Substitutions in a nanobody against a halobacterial OB-fold protein

The target is a Zn-ribbon domain-containing OB-fold protein from Halobacteria.

Target sequence: MRSKPRDDGYDDLLDAAEAGEAYYLACENGHGSLPPRRSCPHCGSPELSEEPLPESGTVETYTTTQIAAPSFSAKTPYMTAVADFGPVRVTGIVRADPEEISVGMRVGLAVGRNTMTGNRMLTFHPR

Starting nanobody sequence: EVQLVESGGGVVQPGGSLRLSCVASRITVSSSRMAWYRQTPGNQRDWLATIFTSGSTNYADSVKGRFTVSRDNAKNTVYLQMNSLRPEDTALYYCRDGTDGYWGQGTLVTVSS

Computed backbone of the complex, before any changes:
């Protein structure tokens, strides 16, 4: 029994990623997406299956967010990035100093926790 | 009730081979992300291999090239073929349904020189 509301699609991906089993959803026509999904967002196929997510991706874009809200860390701005893992783009929080991130940088995927809420999220780290 | 029952463990010499089986009930292995783990006393369970619902596989570096995960959907069974066994492969081996969060009871593999 989980201690918080579970989004079976997204929380399952987080569980898998923590276990080293990160995946994406492949449709029968070869398109990739992330859970939760009932059908492929590219072609509408309902035939989705899990494929292993590649071990690293390439940063396509990132942004720095200054946070004043009490629900986030007040001391440190955080960065959100979109990384291209080949079959799918993944959004996550960057665990690196702003000077270390760049477009084209290789990143690995991990799971981190928000220290205020305990909620899990996808994170990127340099490779 | 969901059950995962591992079998095929035993004692083998270094360089030998074993095939482990995991028979599932009350779940369908082809609809789950199925994995193998192992554990030595006093340590966390180590992930070894996963077969994803697509049938694609992934492996930990320590076993890549020596171990092969597969499944037989008609028998609702997942296999771990272990070749070129080493003494450090000695452990309790577990089958896991990662999608639903179930563990088997484990089967002991001993590789003795």
């Amino acid at each position: 029994m989980r201690s918080k509301p579970r989004d079976d699609g997204y929380d399952d991906l987080l569980d898998a990623a923590e276990a080293g089993e990160a995946y994406y959803l492949a449709c029968e026509n070869g398109h990739g997406s992330l859970p939760p999904r009932r059908s492929c967002p590219h072609c509408g196929s309902p035939e989705l299956s899990e494929e292993p997510l590649p071990e690293s991706g390439t940063v396509e874009t990132y942004t720095t967010t200054q946070i004043a809200a009490p629900s986030f860390s007040a001391k440190t701005p955080y960065m959100t990035a979109v990384a291209d893992f080949g079959p799918v783009r993944v959004t996550g929080i960057v665990r690196a100093d702003p000077e270390e991130i760049s477009v084209g940088m290789r990143v690995g995927l991990a799971v981190g926790r928000n220290t205020m809420t305990g909620n899990r999220m996808l994170t990127f780290h340099p490779r | 009730e969901v059950q995962l029952v591992e079998s095929g463990g035993g004692v083998v010499q270094p360089g030998g081979s074993l095939r482990l089986s995991c028979v599932a009930s009350r779940i369908t292995v082809s609809s789950s992300r199925m994995a193998w783990y192992r554990q030595t006393p006093g340590n966390q369970r180590d992930w070894l291999a996963t077969i994803f619902t697509s049938g694609s596989t992934n492996y930990a570096d320590s076993v890549k090239g020596r171990f092969t995960v597969s499944r037989d959907n008609a028998k609702n069974t997942v296999y771990l073929q272990m070749n070129s066994l080493r003494p450090e492969d000695t452990a309790l081996y577990y089958c896991r349904d990662g999608t639903d969060g179930y563990w088997g009871q484990g089967t002991l593999v001993t590789v003795s020189s």

All structures and binding effects described here are inferred by computation, and none has been measured.

The first step puts serine in place of Thr99 in the binder's CDR3, and the substitution is predicted to be tolerated. Both side chains only graze the target's Asp12 and Glu50, so threonine's methyl group appears dispensable. The starting design remains the incumbent, the best design so far, on which the next step is built.

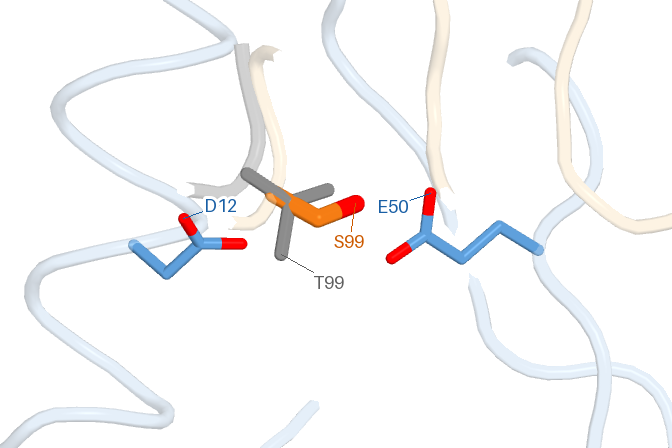
Serine in place of Thr99 near target Asp12 and Glu50, with the old side chain gray, the new one orange and target residues blue. Only one of the repeated predictions is pictured each time, with dashes for its possible hydrogen bonds; the discussion ignores those that don't recur across predictions.

Asparagine in place of Ser32 in CDR1, with alanine in place of Ser56 and leucine in place of Thr57 in CDR2, underperforms in silico. Ser56 had hydrogen-bonded to target Glu51 and rested against target Pro52, while Thr57 was peripheral and Ser32 had no lasting contact. The variant cannot be placed reliably on the target, and no single substitution can be blamed.

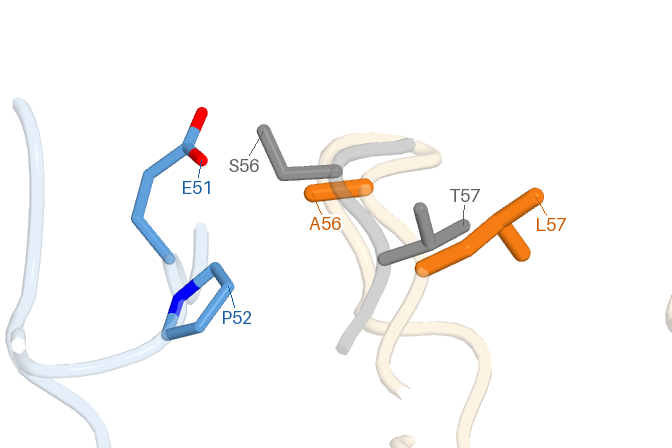
Alanine in place of Ser56 and leucine in place of Thr57, near target Glu51 and Pro52.

Leucine in place of Phe52 in CDR2 is predicted to weaken binding greatly. The phenylalanine ring lies against the target's Glu21, Tyr23, Glu50, Glu51 and Pro52, bridging separate stretches of chain. With leucine, no convincing binding mode emerges, which suggests that hydrophobicity alone cannot replace a broad, flat ring.

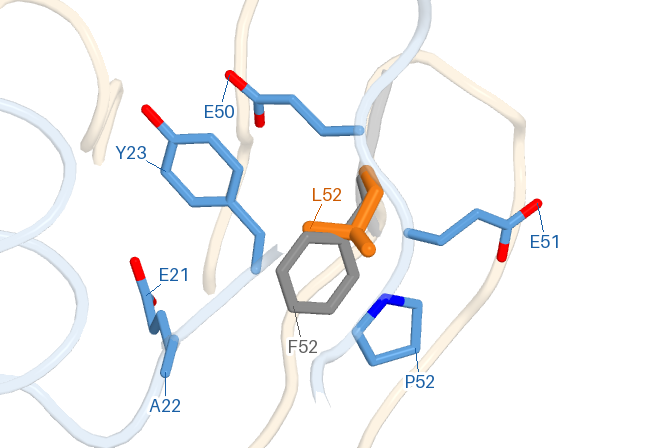
Leucine in place of Phe52, overlaid on the incumbent's pose near target Glu21, Tyr23 and Pro52.

A variant with proline in place of Phe52, glycine in place of Ser54 and serine in place of Thr99 comes out far behind in the prediction. Its position on the target is uncertain. Besides the aromatic ring, it gives up a CDR2 serine that hydrogen-bonds to target Glu51 and to the backbone of target Glu50. Proline and glycine may also disturb the loop's shape.

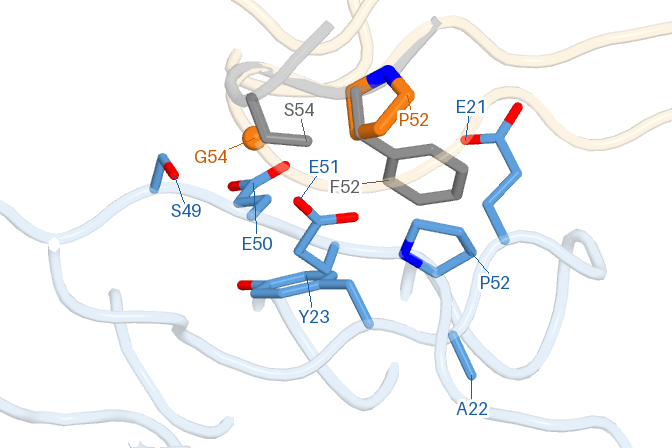
Proline in place of Phe52 and glycine in place of Ser54, overlaid on the incumbent's pose near target Tyr23, Glu50 and Glu51.

Combining tyrosine in place of Phe52, valine in place of Thr53 and glutamate in place of Thr99 is predicted to be very damaging. Valine lacks the hydroxyl with which Thr53, in CDR2, bonds to the backbone of target Glu50, and glutamate brings negative charge near target Asp12 and Glu50. Either could matter, but the complex is poorly defined and the three effects cannot be separated.

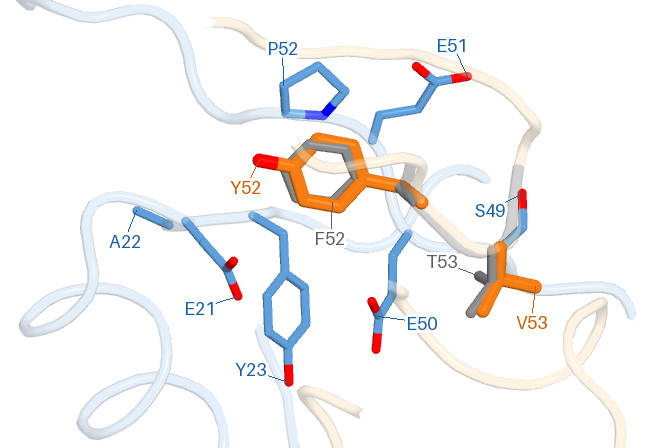
Tyrosine in place of Phe52 and valine in place of Thr53, overlaid on the incumbent's pose near target Glu21, Tyr23 and Glu50.

Glycine in place of Ser56 comes out about level in the prediction, and the incumbent stays. The hydrogen bond to target Glu51 disappears and contact with target Pro52 becomes faint, so these interactions seem to contribute little on balance.

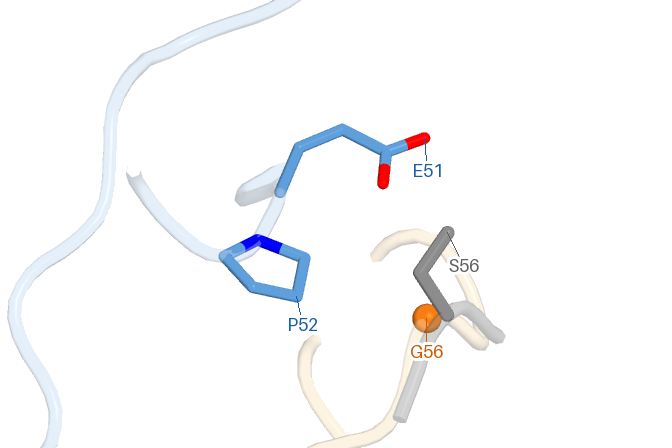
Glycine in place of Ser56, near target Glu51 and Pro52.

With isoleucine in place of Phe52, glycine in place of Ser54 and isoleucine in place of Thr99, the nanobody is expected to be a much weaker binder. It finds no dependable orientation on the target. Plausible causes are again the loss of the ring beside target Tyr23 and of the serine hydroxyl beside target Glu50 and Glu51.

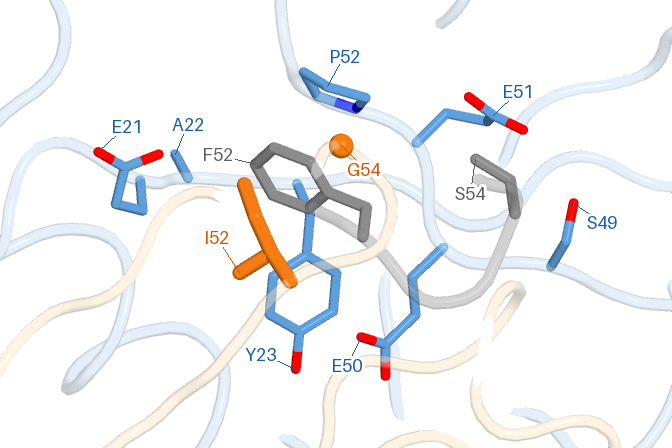
Isoleucine in place of Phe52 and glycine in place of Ser54, near target Tyr23, Glu50 and Glu51.

Combining asparagine in place of Ser32, tyrosine in place of Phe52 and serine in place of Thr99 is predicted to strengthen binding greatly, and all three pass into a new incumbent. Tyr52 keeps the ring's contacts and adds a hydrogen bond to the backbone of target Glu21. Asn32 makes no persistent contact, and Ser99 only brushes target Asp12.

The new bond is the likeliest explanation, although no variant tests tyrosine alone. Tyrosine also appeared in the much weaker predicted binder carrying Val53 and Glu99, a reminder that a combination says little about any one of its members.

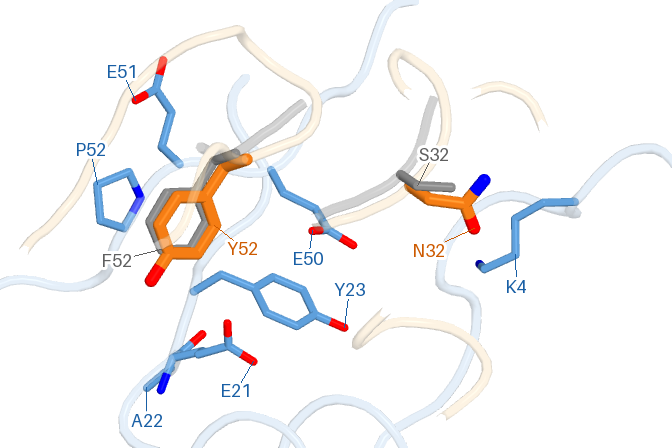
Tyrosine in place of Phe52 and asparagine in place of Ser32, with target Lys4, Glu21, Tyr23 and Pro52.

The next step puts tyrosine in place of Arg33, glycine in place of Ser56 and threonine in place of Ser99, and it underperforms badly in silico. Arg33, in CDR1, had formed salt bridges with the target's Asp12, Glu21 and Glu50 while lying against target Tyr23. The variant has no well-defined binding mode. Since the exchanges at binder positions 56 and 99 were each neutral in the starting design, losing the positive charge within this acidic cluster is the probable cause.

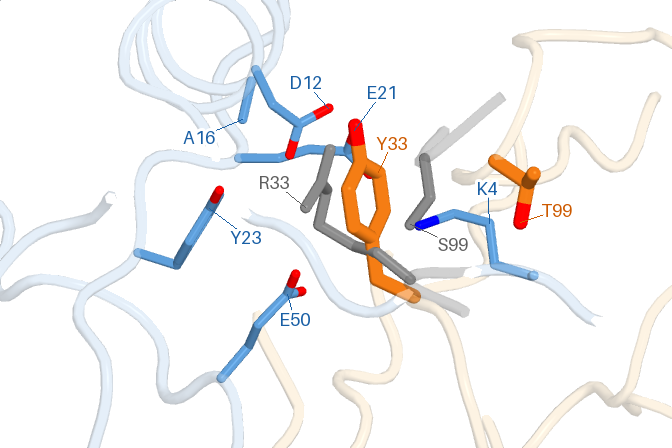
Tyrosine in place of Arg33 and threonine in place of Ser99, overlaid on the incumbent's pose near target Asp12, Glu21 and Glu50.

Alanine in place of Thr53 is predicted to be severely damaging. The hydrogen bond to the backbone of target Glu50 is lost, and the effect spreads: Arg33 loses its salt bridge to target Asp12, and Tyr52 leaves target Glu21 and Tyr23. New framework contacts, from Tyr37 to target Glu21 and from Trp47 to target Ala19 and Gly20, do not compensate. Thr53 thus appears to hold the wider interface in register.

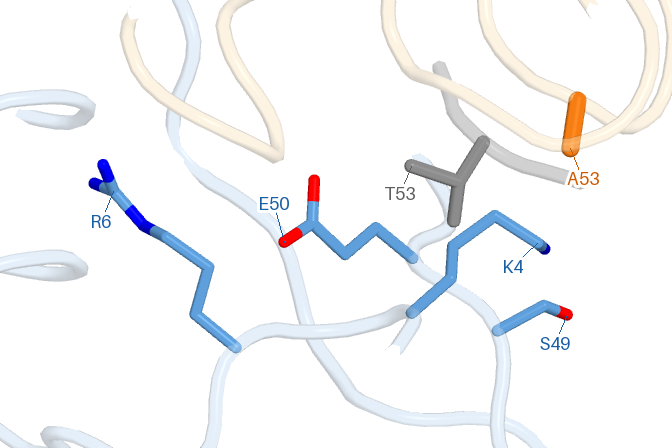
Alanine in place of Thr53, near target Arg6, Ser49 and Glu50.

Lysine in place of Asn32, together with arginine in place of Gly98 and threonine in place of Asp100 in CDR3, comes out far behind in the prediction. Lys32 and Thr100 make no stable contact. Where glycine hardly reached the target, Arg98 bonds to the backbone of target Asp15 and forms a salt bridge with target Glu21, but Arg33 loses its own bridge to that glutamate. The arginines may compete, so that a new contact displaces a more valuable one.

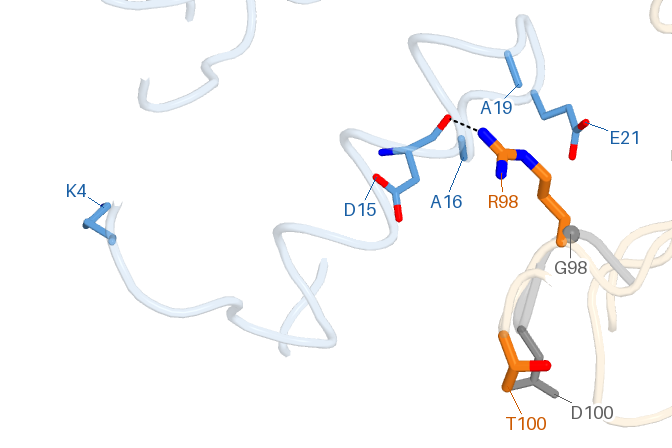
Arginine in place of Gly98 and threonine in place of Asp100, with target Asp15 and Glu21.

Glycine in place of Tyr52, proline in place of Ser54 and tyrosine in place of Asn58, all in CDR2, are together predicted to weaken binding sharply. No trustworthy complex results. Asn58 only skimmed target Pro52, but glycine removes the central ring, and proline, lacking both a hydroxyl and an amide hydrogen, probably cannot reproduce the bonds from Ser54 to the target strand.

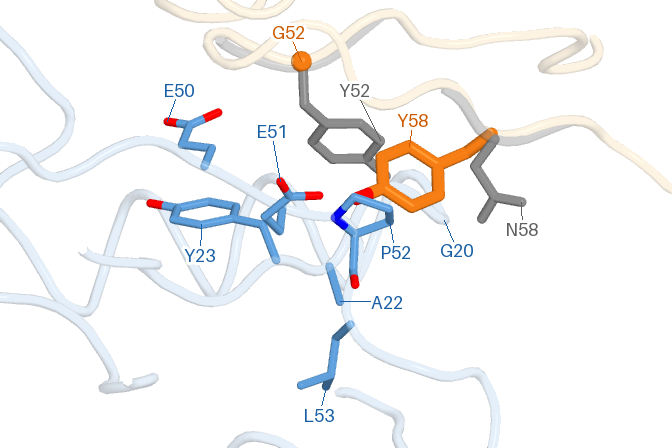
Glycine in place of Tyr52 and tyrosine in place of Asn58, overlaid on the incumbent's pose near target Gly20, Tyr23 and Pro52.

A design with isoleucine in place of Thr50, arginine in place of Tyr52 and glycine in place of Ser99 is expected to be a far weaker binder. Thr50, in CDR2, had hydrogen-bonded to target Glu21, which isoleucine's side chain cannot do. Arginine suits the local charge but may fit poorly where the ring lay. With the variant's placement unresolved, both explanations are tentative.

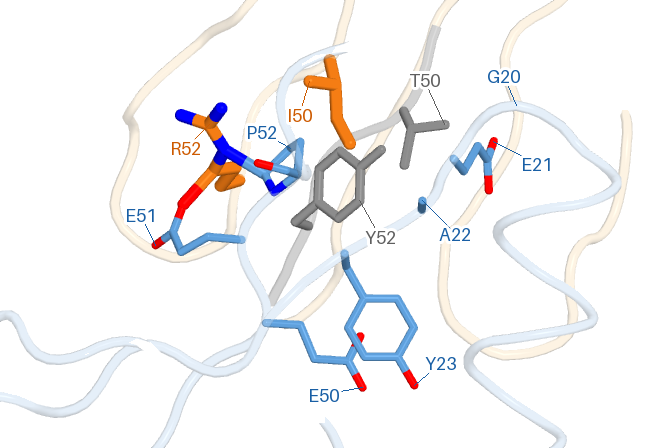
Arginine in place of Tyr52 and isoleucine in place of Thr50, near target Glu21, Tyr23 and Pro52.

Asparagine in place of Ser56 underperforms in silico. Like serine, it hydrogen-bonds to target Glu51 and sits against target Pro52, so the contacts do not explain the decline.

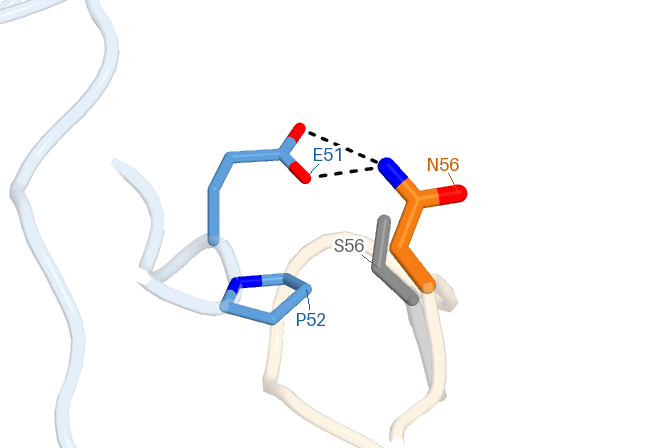
Asparagine in place of Ser56, near target Glu51 and Pro52.

Putting aspartate in place of both Ser54 and Ser56, with tyrosine in place of Asn58, is predicted to be highly damaging. Both serines had hydrogen-bonded to target Glu51, and carboxylates there would be expected to repel it. The variant settles into no clear arrangement, leaving the tyrosine's share unknown.

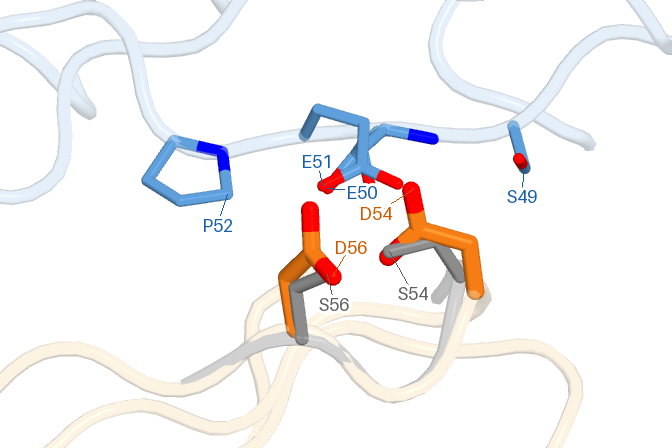
Aspartate in place of Ser54 and Ser56, overlaid on the incumbent's pose near target Glu50, Glu51 and Pro52.

Lysine in place of Asn58 is predicted to be advantageous, and this variant becomes the incumbent. Asparagine made only glancing contact with target Pro52, whereas the longer lysine forms a salt bridge with target Glu55 and a hydrogen bond to the backbone of target Gly20, both in loops. These gains apparently outweigh the loss of contact between Tyr52 and target Glu51. Unlike Arg98 earlier, this positive charge finds an acidic partner that Arg33 does not use.

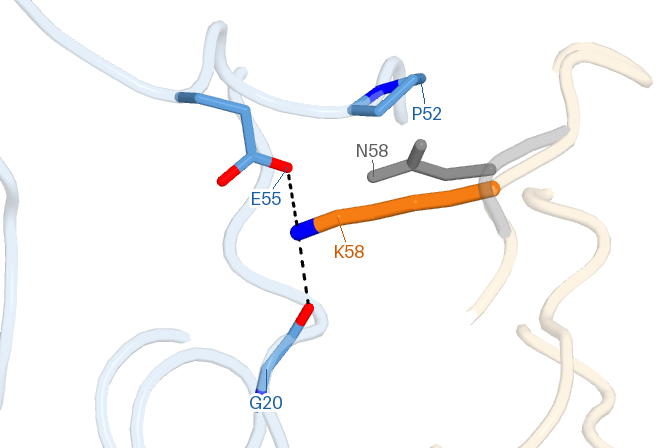
Lysine in place of Asn58, near target Gly20, Pro52 and Glu55.

With threonine in place of Tyr52, the design comes out far behind in the prediction. It can no longer be positioned with confidence. Threonine retains a hydroxyl but is probably too short to reach the backbone of target Glu21 or to cover target Tyr23, Glu50 and Pro52.

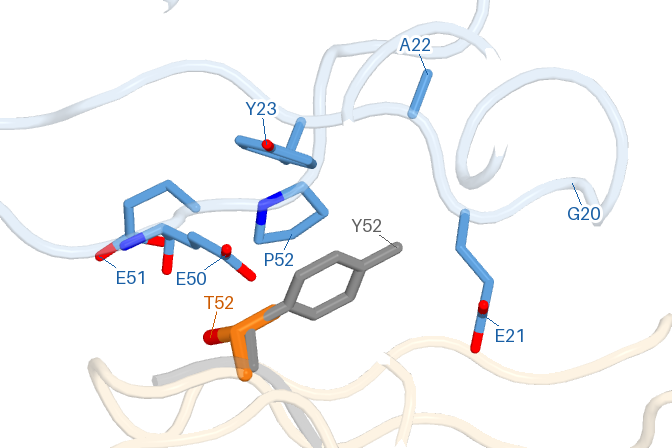
Threonine in place of Tyr52, overlaid on the incumbent's pose near target Glu21, Tyr23 and Pro52.

Lysine in place of Thr50, glutamate in place of Thr53 and tyrosine in place of Asp100 are jointly predicted to weaken binding greatly. Asp100 had no regular partner, but Thr50 bonded to target Glu21 and Thr53 to the backbone of target Glu50. Lysine may be too long for its site, and the new glutamate may repel target Glu50, though the modelled complex is too uncertain to confirm either idea.

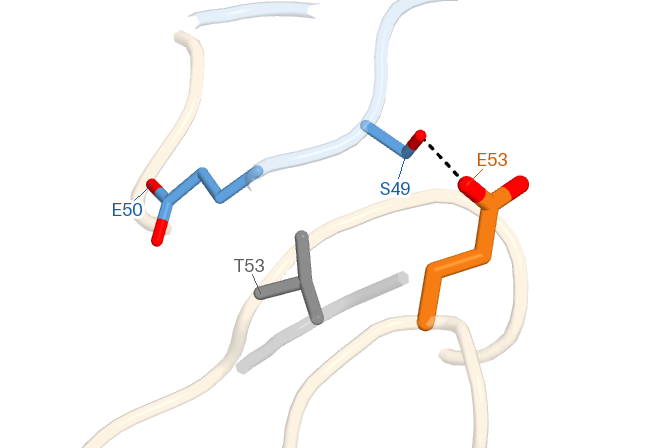
Glutamate in place of Thr53, near target Ser49 and Glu50.

Histidine in place of Ser54 underperforms by a wide margin in silico. It still bonds to target Glu51 but loses serine's hydrogen bonds to the backbone of target Glu50, including the one between the main chains. Arg33, Trp47 and Thr50 each lose an interaction with target Glu21, while Tyr37 gains a bond to it and Trp47 meets target Ala19 and Gly20. The same new contacts arose with Ala53, suggesting that the nanobody shifts when its hold on this strand loosens.

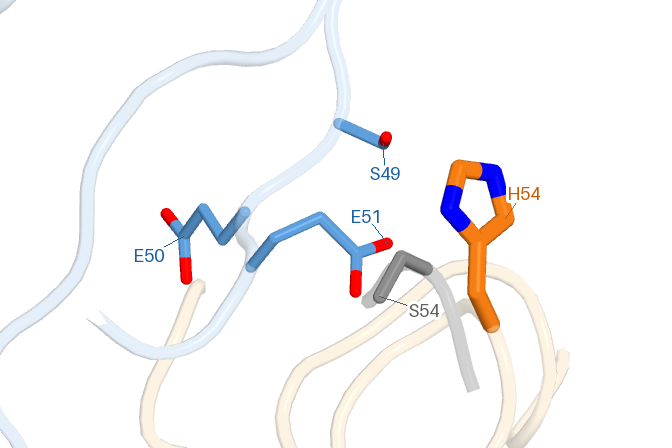
Histidine in place of Ser54, near target Ser49, Glu50 and Glu51.

The best design overall carries asparagine in place of Ser32, tyrosine in place of Phe52, lysine in place of Asn58 and serine in place of Thr99. It far outperforms the starting nanobody in silico, and its interface is modelled with confidence.

Final sequence: EVQLVESGGGVVQPGGSLRLSCVASRITVSSNRMAWYRQTPGNQRDWLATIYTSGSTKYADSVKGRFTVSRDNAKNTVYLQMNSLRPEDTALYYCRDGSDGYWGQGTLVTVSS

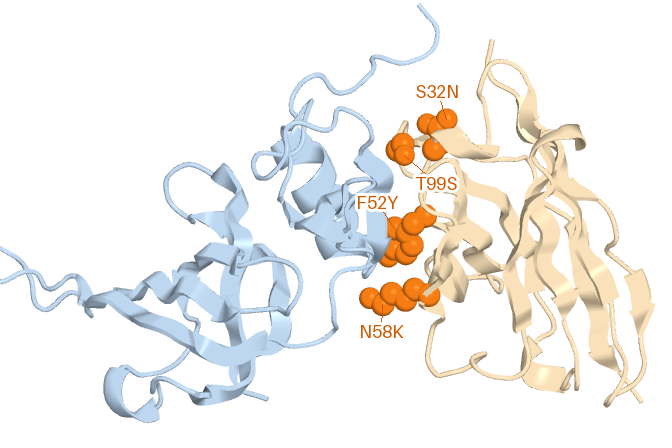
The final complex, with the target pale blue, the binder pale orange and side chains that differ from the start as orange spheres.

The predictions favor a binder that meets this acidic surface with well-placed positive charges, an aromatic ring and small hydroxyl side chains. Arginine at binder position 33 pairs with target Asp12, Glu21 and Glu50, and lysine at 58 reaches target Glu55. Position 52 calls for a ring against target Tyr23 and Pro52, probably best supplied by tyrosine. Thr53 and Ser54 hold the target backbone at Glu50, while Thr50 and framework Trp47 bond to target Glu21, although neither of the latter pair was varied alone.

There is some freedom at binder position 56, which accepts serine or glycine but does less well with asparagine, and at 99, which accepts serine or threonine. The predictions disfavor nonaromatic residues at 52, loss of the threonine at 53 and bulk at 54. Less certainly, because the evidence comes from combined substitutions, they also disfavor acidic side chains facing the target's glutamates and added positive charges that compete for the partners of Arg33.